Biochemist: The target is the acyl carrier protein of Micromonospora echinofusca.

Target sequence: MTGAAEGAEDSHQRILVALVRARGFPQADGDDDLLALGLTSLDLLQLGADIEKEFGVPVDLGVLLAAPSIDSLAGVLRGGAQDEAAAT

Starting nanobody: QVQLQESGGGLVQAGGSLRLSCAASGSTSSIEAMGWYRQAPGKQRELVAHSLSDGRLFYADSVKGRFTISRDNAKNTVYLQMNSLKPEDTAVYYCNALRWVGPDQLERYWGQGTQVTVSS

Backbone model:
Amino acid sequence: MTGAAEGAEDSHQRILVALVRARGFPQADGDDDLLALGLTSLDLLQLGADIEKEFGVPVDLGVLLAAPSIDSLAGVLRGGAQDEAAAT
Amino acid sequence: QVQLQESGGGLVQAGGSLRLSCAASGSTSSIEAMGWYRQAPGKQRELVAHSLSDGRLFYADSVKGRFTISRDNAKNTVYLQMNSLKPEDTAVYYCNALRWVGPDQLERYWGQGTQVTVSS
Repeated sequence: MTGAAEGAEDSHQRILVALVRARGFPQADGDDDLLALGLTSLDLLQLGADIEKEFGVPVDLGVLLAAPSIDSLAGVLRGGAQDEAAAT
Repeated sequence: QVQLQESGGGLVQAGGSLRLSCAASGSTSSIEAMGWYRQAPGKQRELVAHSLSDGRLFYADSVKGRFTISRDNAKNTVYLQMNSLKPEDTAVYYCNALRWVGPDQLERYWGQGTQVTVSS
């Protein structure tokens, strides 16, 4: 039984769920897909601004679209965007 | 309104390589993004790699440097080159597409999945 590795990511995941709920989706849970919950592109832009304010990192629509669930957003935010074409 | 067809999965030894392909058909002119996700038994589906129409790419930390996503927009096909495979990469891999279905609305489509098994 190991509980040592979950701290910051669990906290981020709970905060992300709370931000989604605050946008008018009170039934949102960590395994939910933002698009399946019904967030529009405007909702996603507003959520991104909330996340940026909370976590201090830039968040745009593309970052939110890359995550298949709210829980997975923490990983996408940490990993950031990478442009393969620009690497040459 | 979008159909996704994956191919290229299979059994491979650790350290080996596979290349997955996924072709989109149907209402493909409004596709915003295509990508790959995976799901191991008892786990949630997770991002592997995602390609947006503006050229940005996203990778899971666990696959960076080993996997490469690429896209042929003329064919509406996305590829995943998987190198240096590990047993931890064993999962069903799903192709994903995001499509504009209204001025503010995106819809997510999934393929049937293709099994990748990495033996030690």

Structural biologist: Every structure and binding effect here is computed, not measured.

Biochemist: Numbering the nanobody sequentially, what does D104Y in CDR3 do?

Structural biologist: The modelled interface deteriorates. D104 rests against target T40 and hydrogen-bonds with S41, including a backbone-to-backbone bond. With tyrosine, the nanobody has no reliable placement, perhaps because the large ring disturbs this close polar fit.

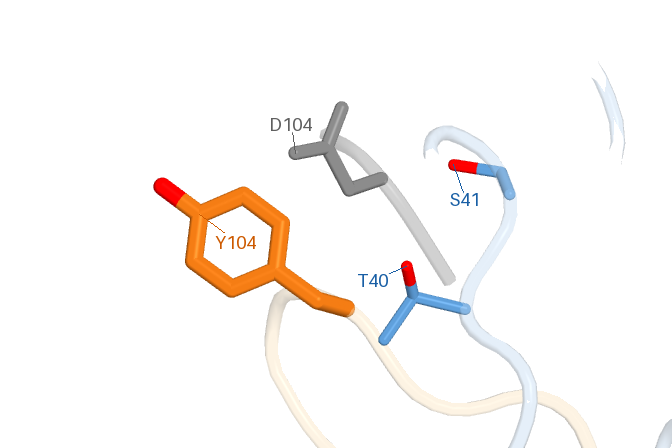
D104Y near target T40 and S41, with the old side chain gray, the new one orange and target residues blue. The close-ups each come from a single predicted structure, whose polar contacts are dashed; only those that persist from model to model count as bonds in the text.

Biochemist: What about Y59I, in CDR2?

Structural biologist: It is a poorer predicted binder than the starting design. Y59 lies against target E84, whereas the isoleucine variant cannot be positioned with confidence. That contact alone offers little explanation.

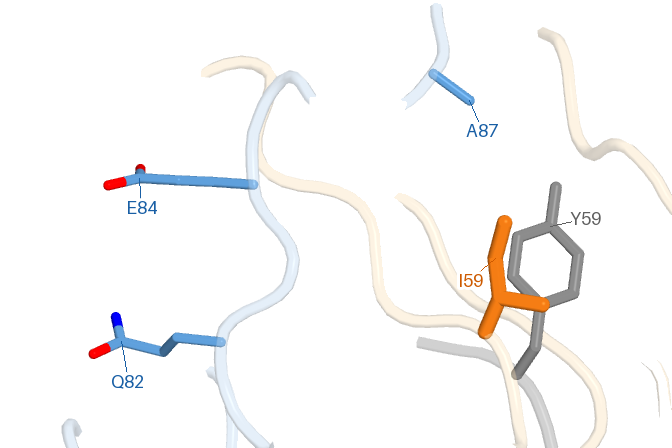
Y59I beside target Q82, E84 and A87.

Biochemist: How does L106F in CDR3 fare?

Structural biologist: It is predicted to be harmful. L106 meets target L35 and L65, a hydrophobic match among leucines. Phenylalanine is also hydrophobic, yet the binding arrangement becomes uncertain, suggesting that a broad, rigid ring fits this patch poorly.

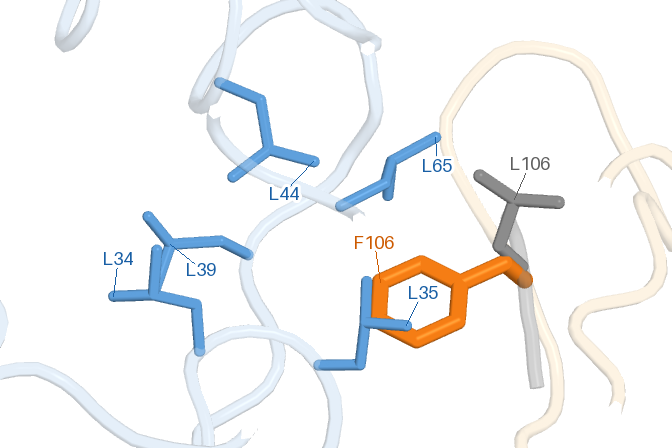
L106F overlaid on the earlier pose, among target L35, L44 and L65.

Biochemist: And L52S+L57I, both in CDR2?

Structural biologist: The pair is inferior by the score. L52 only grazes target G62, and L57 brushes target Q82, D83 and E84. Afterwards, no dependable complex emerges. Serine removes hydrophobic surface and isoleucine moves a branch nearer the backbone, but their effects cannot be separated.

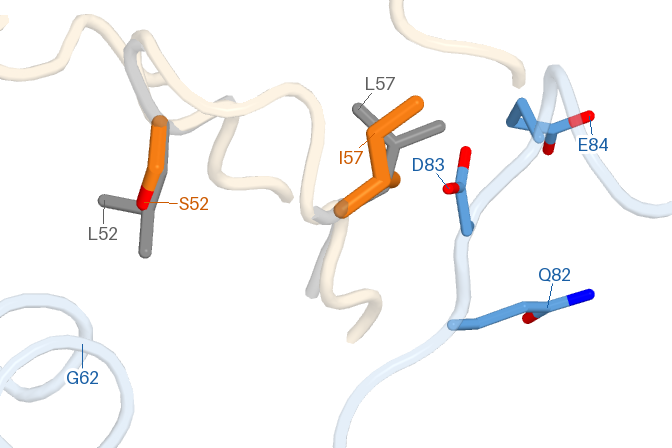
L52S+L57I overlaid on the earlier pose, with target G62, Q82, D83 and E84.

Biochemist: What happens with L57T+W100F, spanning CDR2 and CDR3?

Structural biologist: The modelled interface deteriorates. In the starting design, W100 leans on target S41, while L57 skims target Q82 to E84. With both side chains smaller, the nanobody's position is unclear. Reduced packing could be responsible, at either site.

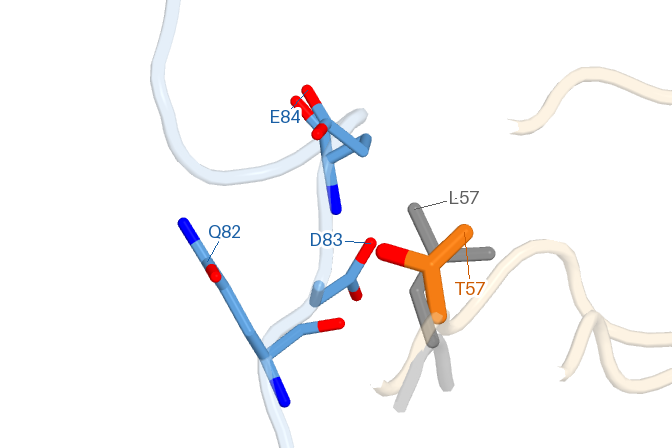
L57T superimposed on the earlier pose, near target Q82, D83 and E84.

Biochemist: What does R108V do in CDR3?

Structural biologist: It gives a poorer predicted binder. R108 forms a salt bridge with target D33, lies against L35 and hydrogen-bonds to the backbone of L65. Valine has no charge or side-chain hydrogen-bond donor, which may explain why this design finds no convincing fit.

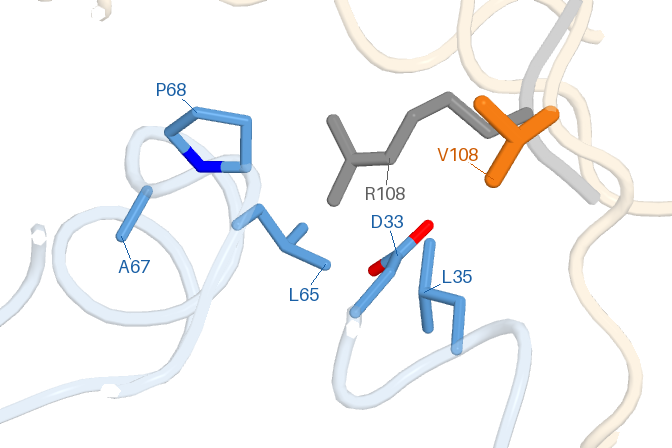
R108V superimposed on the earlier pose, near target D33, L35 and L65.

Biochemist: Back in CDR2, how about Y59D?

Structural biologist: It is predicted to be harmless but no better, so the starting design remains the running best. The tyrosine's contact with target E84 disappears, and aspartate makes no lasting contact of its own. That packing therefore seems dispensable, and its loss is unlikely to explain Y59I.

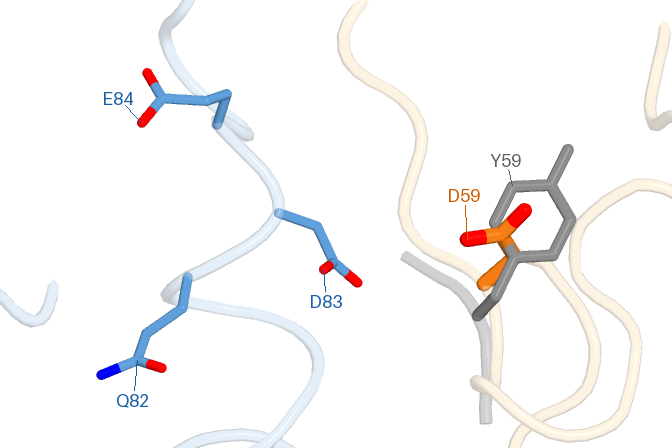
Y59D beside target Q82, D83 and E84.

Biochemist: What comes of L52T+L106E?

Structural biologist: This design is inferior by the score. The light touch of L52 on target G62 and the packing of L106 against target L35 and L65 give way to an uncertain arrangement. Burying a charged glutamate among leucines is plausibly costly, although threonine may contribute too.

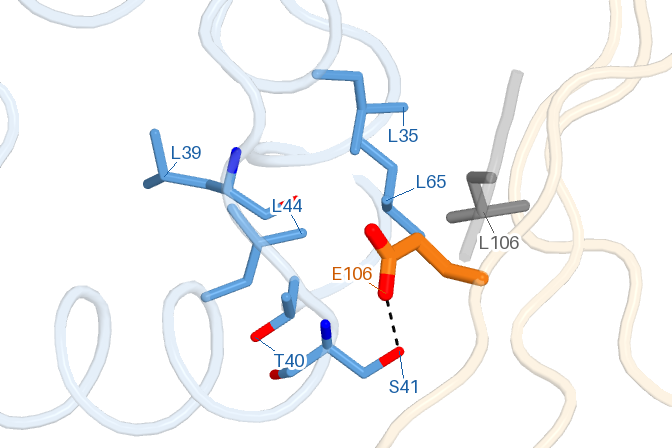
L106E among target L35, L44 and L65.

Biochemist: How does R108H compare with the running best?

Structural biologist: It is a poorer predicted binder, with no trustworthy placement. Histidine can form hydrogen bonds, but it is shorter than arginine and mostly neutral. It probably cannot reproduce the links to both target D33 and the L65 backbone.

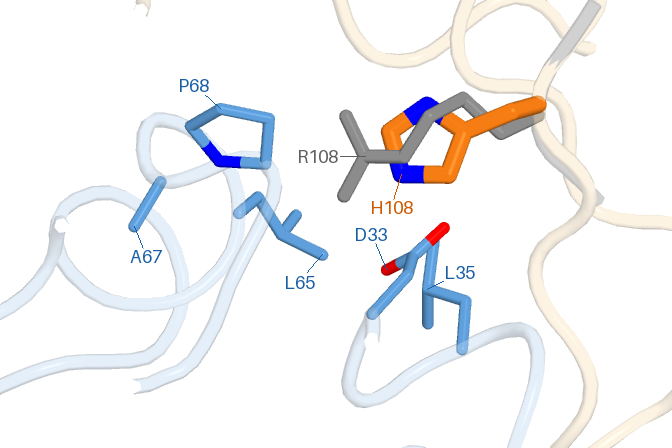
R108H laid onto the earlier pose, with target D33, L35 and L65.

Biochemist: And L52M on its own?

Structural biologist: The modelled interface improves, and L52M is carried into the new running best. Where leucine only grazes target G62, methionine settles against it. Glycine has no side chain, so a longer, flexible partner may be better able to reach its exposed backbone.

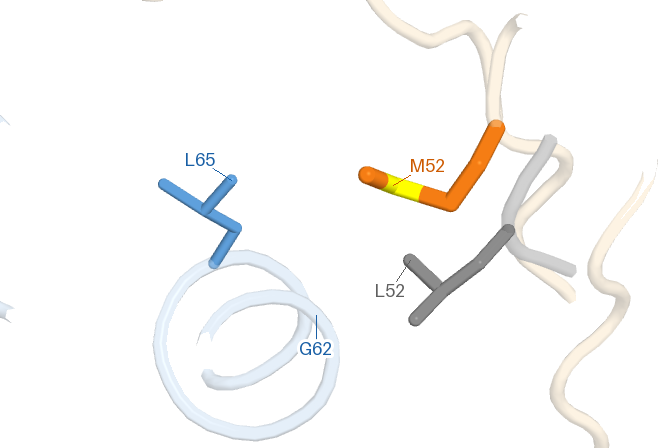
L52M beside target G62 and L65.

Biochemist: On that background, what does L98F+R108K do in CDR3?

Structural biologist: The modelled interface deteriorates sharply. Beforehand, L98 contacts target L65, and R108 engages target D33, L35 and the L65 backbone. Afterwards, the complex is poorly defined. Lysine keeps the charge but lacks arginine's flat, branched hydrogen-bonding group, while phenylalanine may crowd the leucine patch. Either could account for the loss.

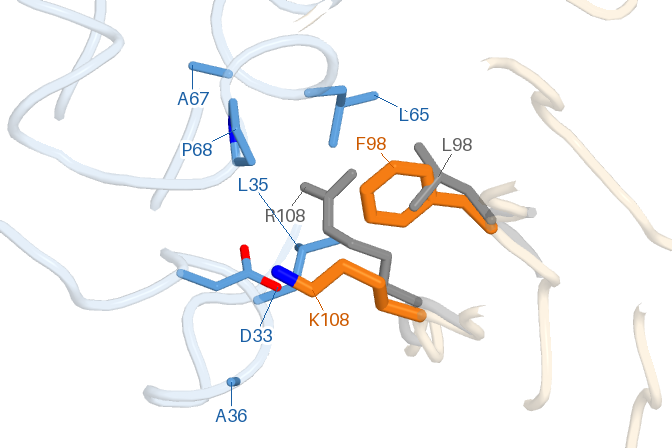
L98F+R108K laid onto the earlier pose, with target D33, L35 and L65.

Biochemist: What about F58R+Y59R in CDR2?

Structural biologist: The pair is superior by the score, and both changes join L52M in the running best. F58 lies against target G62, V63 and D83; R58 keeps V63, touches Q82 and forms a salt bridge with target D60. Position 59 stays marginal, brushing target A81 and D83 instead of Q82. Nanobody H50 also gains contact with target L65. Positive charge plausibly suits this acidic region, though neither change is tested alone.

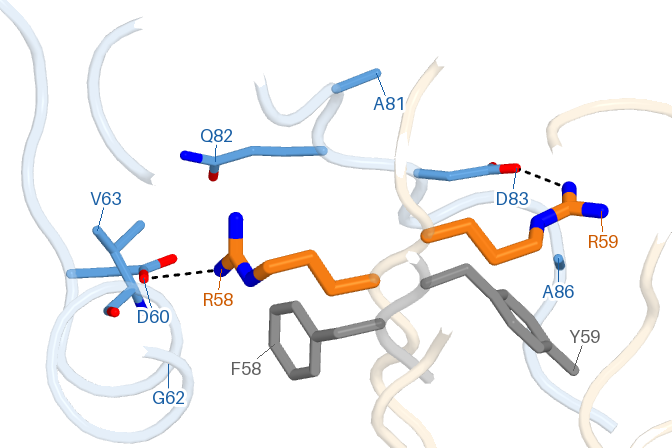
F58R+Y59R near target D60, V63, A81, Q82 and D83.

Biochemist: How does M52V+R108I turn out?

Structural biologist: It is a far poorer predicted binder. In the running best, M52 rests on target L65, and R108 adds a hydrogen bond to the backbone of target A67 to its earlier contacts. The variant has no reliable binding geometry. Valine may lack methionine's reach, and isoleucine cannot supply arginine's polar bonds.

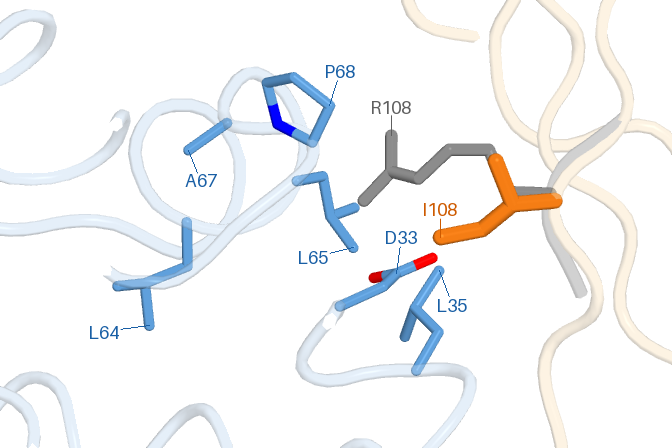
R108I overlaid on the earlier pose, with target D33, L35, L65 and A67.

Biochemist: And W100H+R108A?

Structural biologist: Together they are predicted to be very harmful, leaving the nanobody's placement in doubt. Histidine offers target S41 a smaller ring than tryptophan does, and alanine cannot bridge target D33 and the L65 and A67 backbones. The result agrees with the single changes at 108, so it reveals little about position 100.

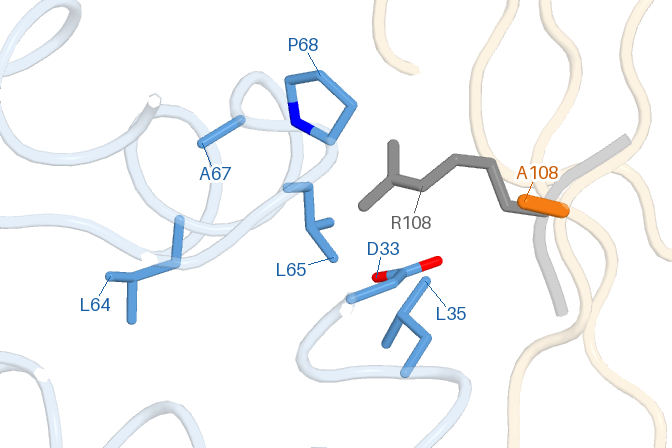
R108A overlaid on the earlier pose, with target D33, L35, L65 and A67.

Biochemist: What is the effect of L57H+W100M?

Structural biologist: The design is far inferior by the score. L57 now sits against target A86 and A87, near the chain's end, and W100 against target S41. With the replacements, no credible arrangement appears. A more polar residue beside the alanines, or loss of the broad tryptophan ring, could be the cause.

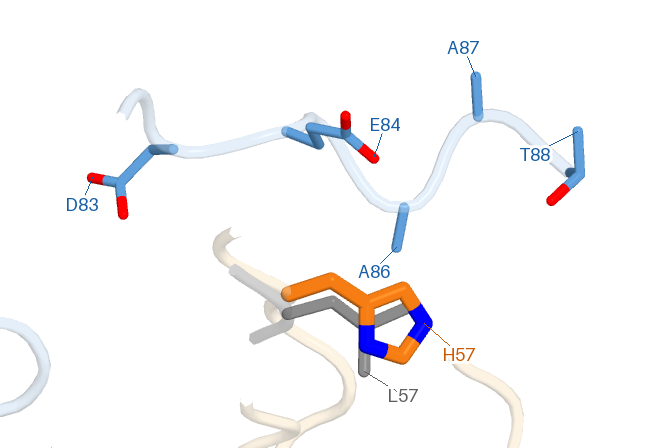
L57H near target D83, E84, A86 and A87.

Biochemist: What does L98I do?

Structural biologist: The modelled interface improves greatly, and L98I enters the running best. Leucine contacts only target L65, whereas isoleucine reaches both L35 and L65. Nanobody M52 also gains contact with target L61. The two side chains are the same size, so the benefit probably comes from shape, with the shifted branch fitting the hydrophobic patch more closely.

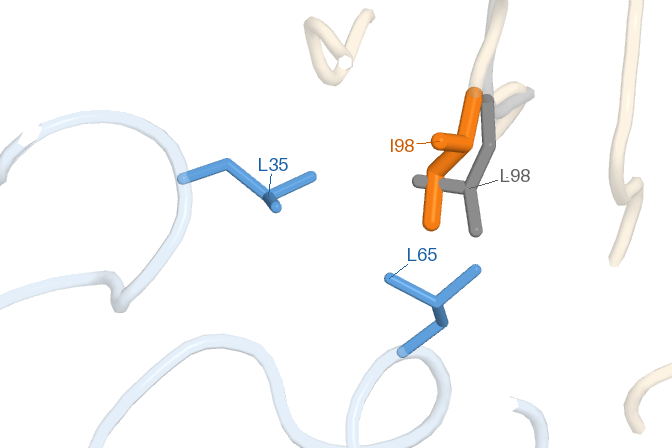
L98I beside target L35 and L65.

Biochemist: And the same exchange at another position, L106I?

Structural biologist: It makes a far poorer predicted binder, so leucine stays. Isoleucine retains the contacts with target L35 and L65, but nanobody M52 loses target L61. A subtle shift across the interface is possible, although the contacts do not fully explain so large a loss.

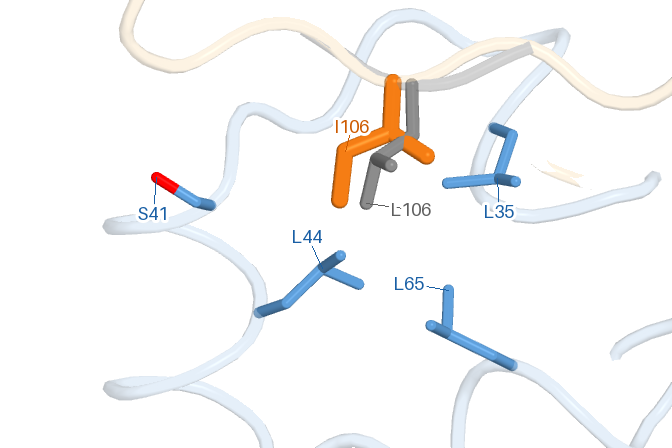
L106I among target L35, S41, L44 and L65.

Biochemist: How about W100N+R108K?

Structural biologist: The modelled interface deteriorates severely. W100 contacts target S41, and R108 holds target D33, L35 and the L65 and A67 backbones; the variant cannot be placed reliably. This again hints that charge alone is insufficient at 108, but lysine is never tested alone, and asparagine gives up much of tryptophan's surface.

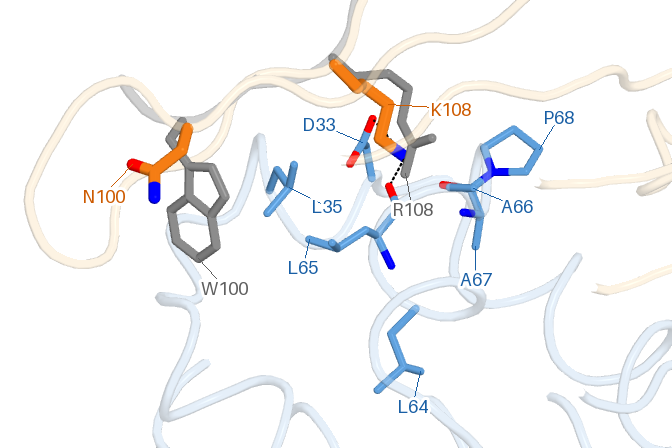
W100N+R108K laid onto the earlier pose, with target D33, L35, L65 and A67.

Biochemist: Which design is best overall?

Structural biologist: The one carrying L52M+F58R+Y59R+L98I. It is a far better predicted binder than the start, and its interface is modelled with confidence.

Its sequence: QVQLQESGGGLVQAGGSLRLSCAASGSTSSIEAMGWYRQAPGKQRELVAHSMSDGRLRRADSVKGRFTISRDNAKNTVYLQMNSLKPEDTAVYYCNAIRWVGPDQLERYWGQGTQVTVSS

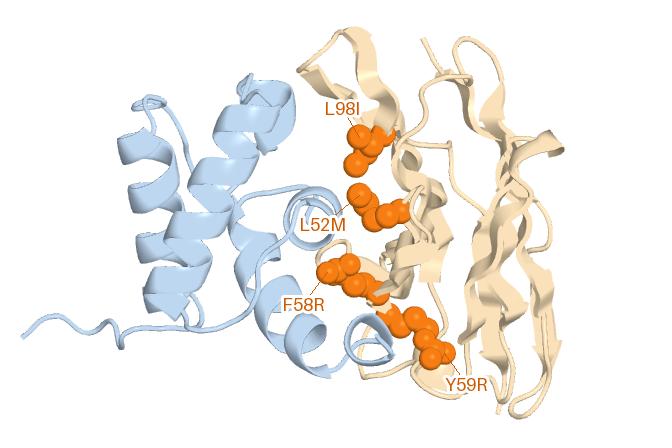
The whole final complex, with the target pale blue, the nanobody pale orange and the changed side chains as orange spheres.

Biochemist: So what does this target want from a binder?

Structural biologist: The predictions favor closely fitted, nonaromatic hydrophobic side chains around target L35 and L65. Nanobody I98 and L106 touch both, while M52 covers target L61, G62 and L65. Shape matters, since isoleucine is preferred at 98 and leucine at 106.

Around that patch, they favor arginines facing acidic residues. R108 pairs with target D33 and bonds to the L65 and A67 backbones. In the final model, R56 pairs with target D60, R58 with target D60 and D83, and R59 with target E84, although position 59 also tolerates aspartate in the starting design.

They also favor keeping D104 against target T40 and S41, and tentatively W100 against S41, as it is only changed in pairs. Nanobody Y37, L47, H50 and W110 cover the region of target A66 and P68, but alternatives there are untested.

The predictions argue against replacing R108, putting tyrosine at 104 or isoleucine at 59, and using a ring or a beta-branched side chain at 106. On weaker evidence from paired changes, they also disfavor a negative charge at 106, a ring at 98 and short side chains at 52.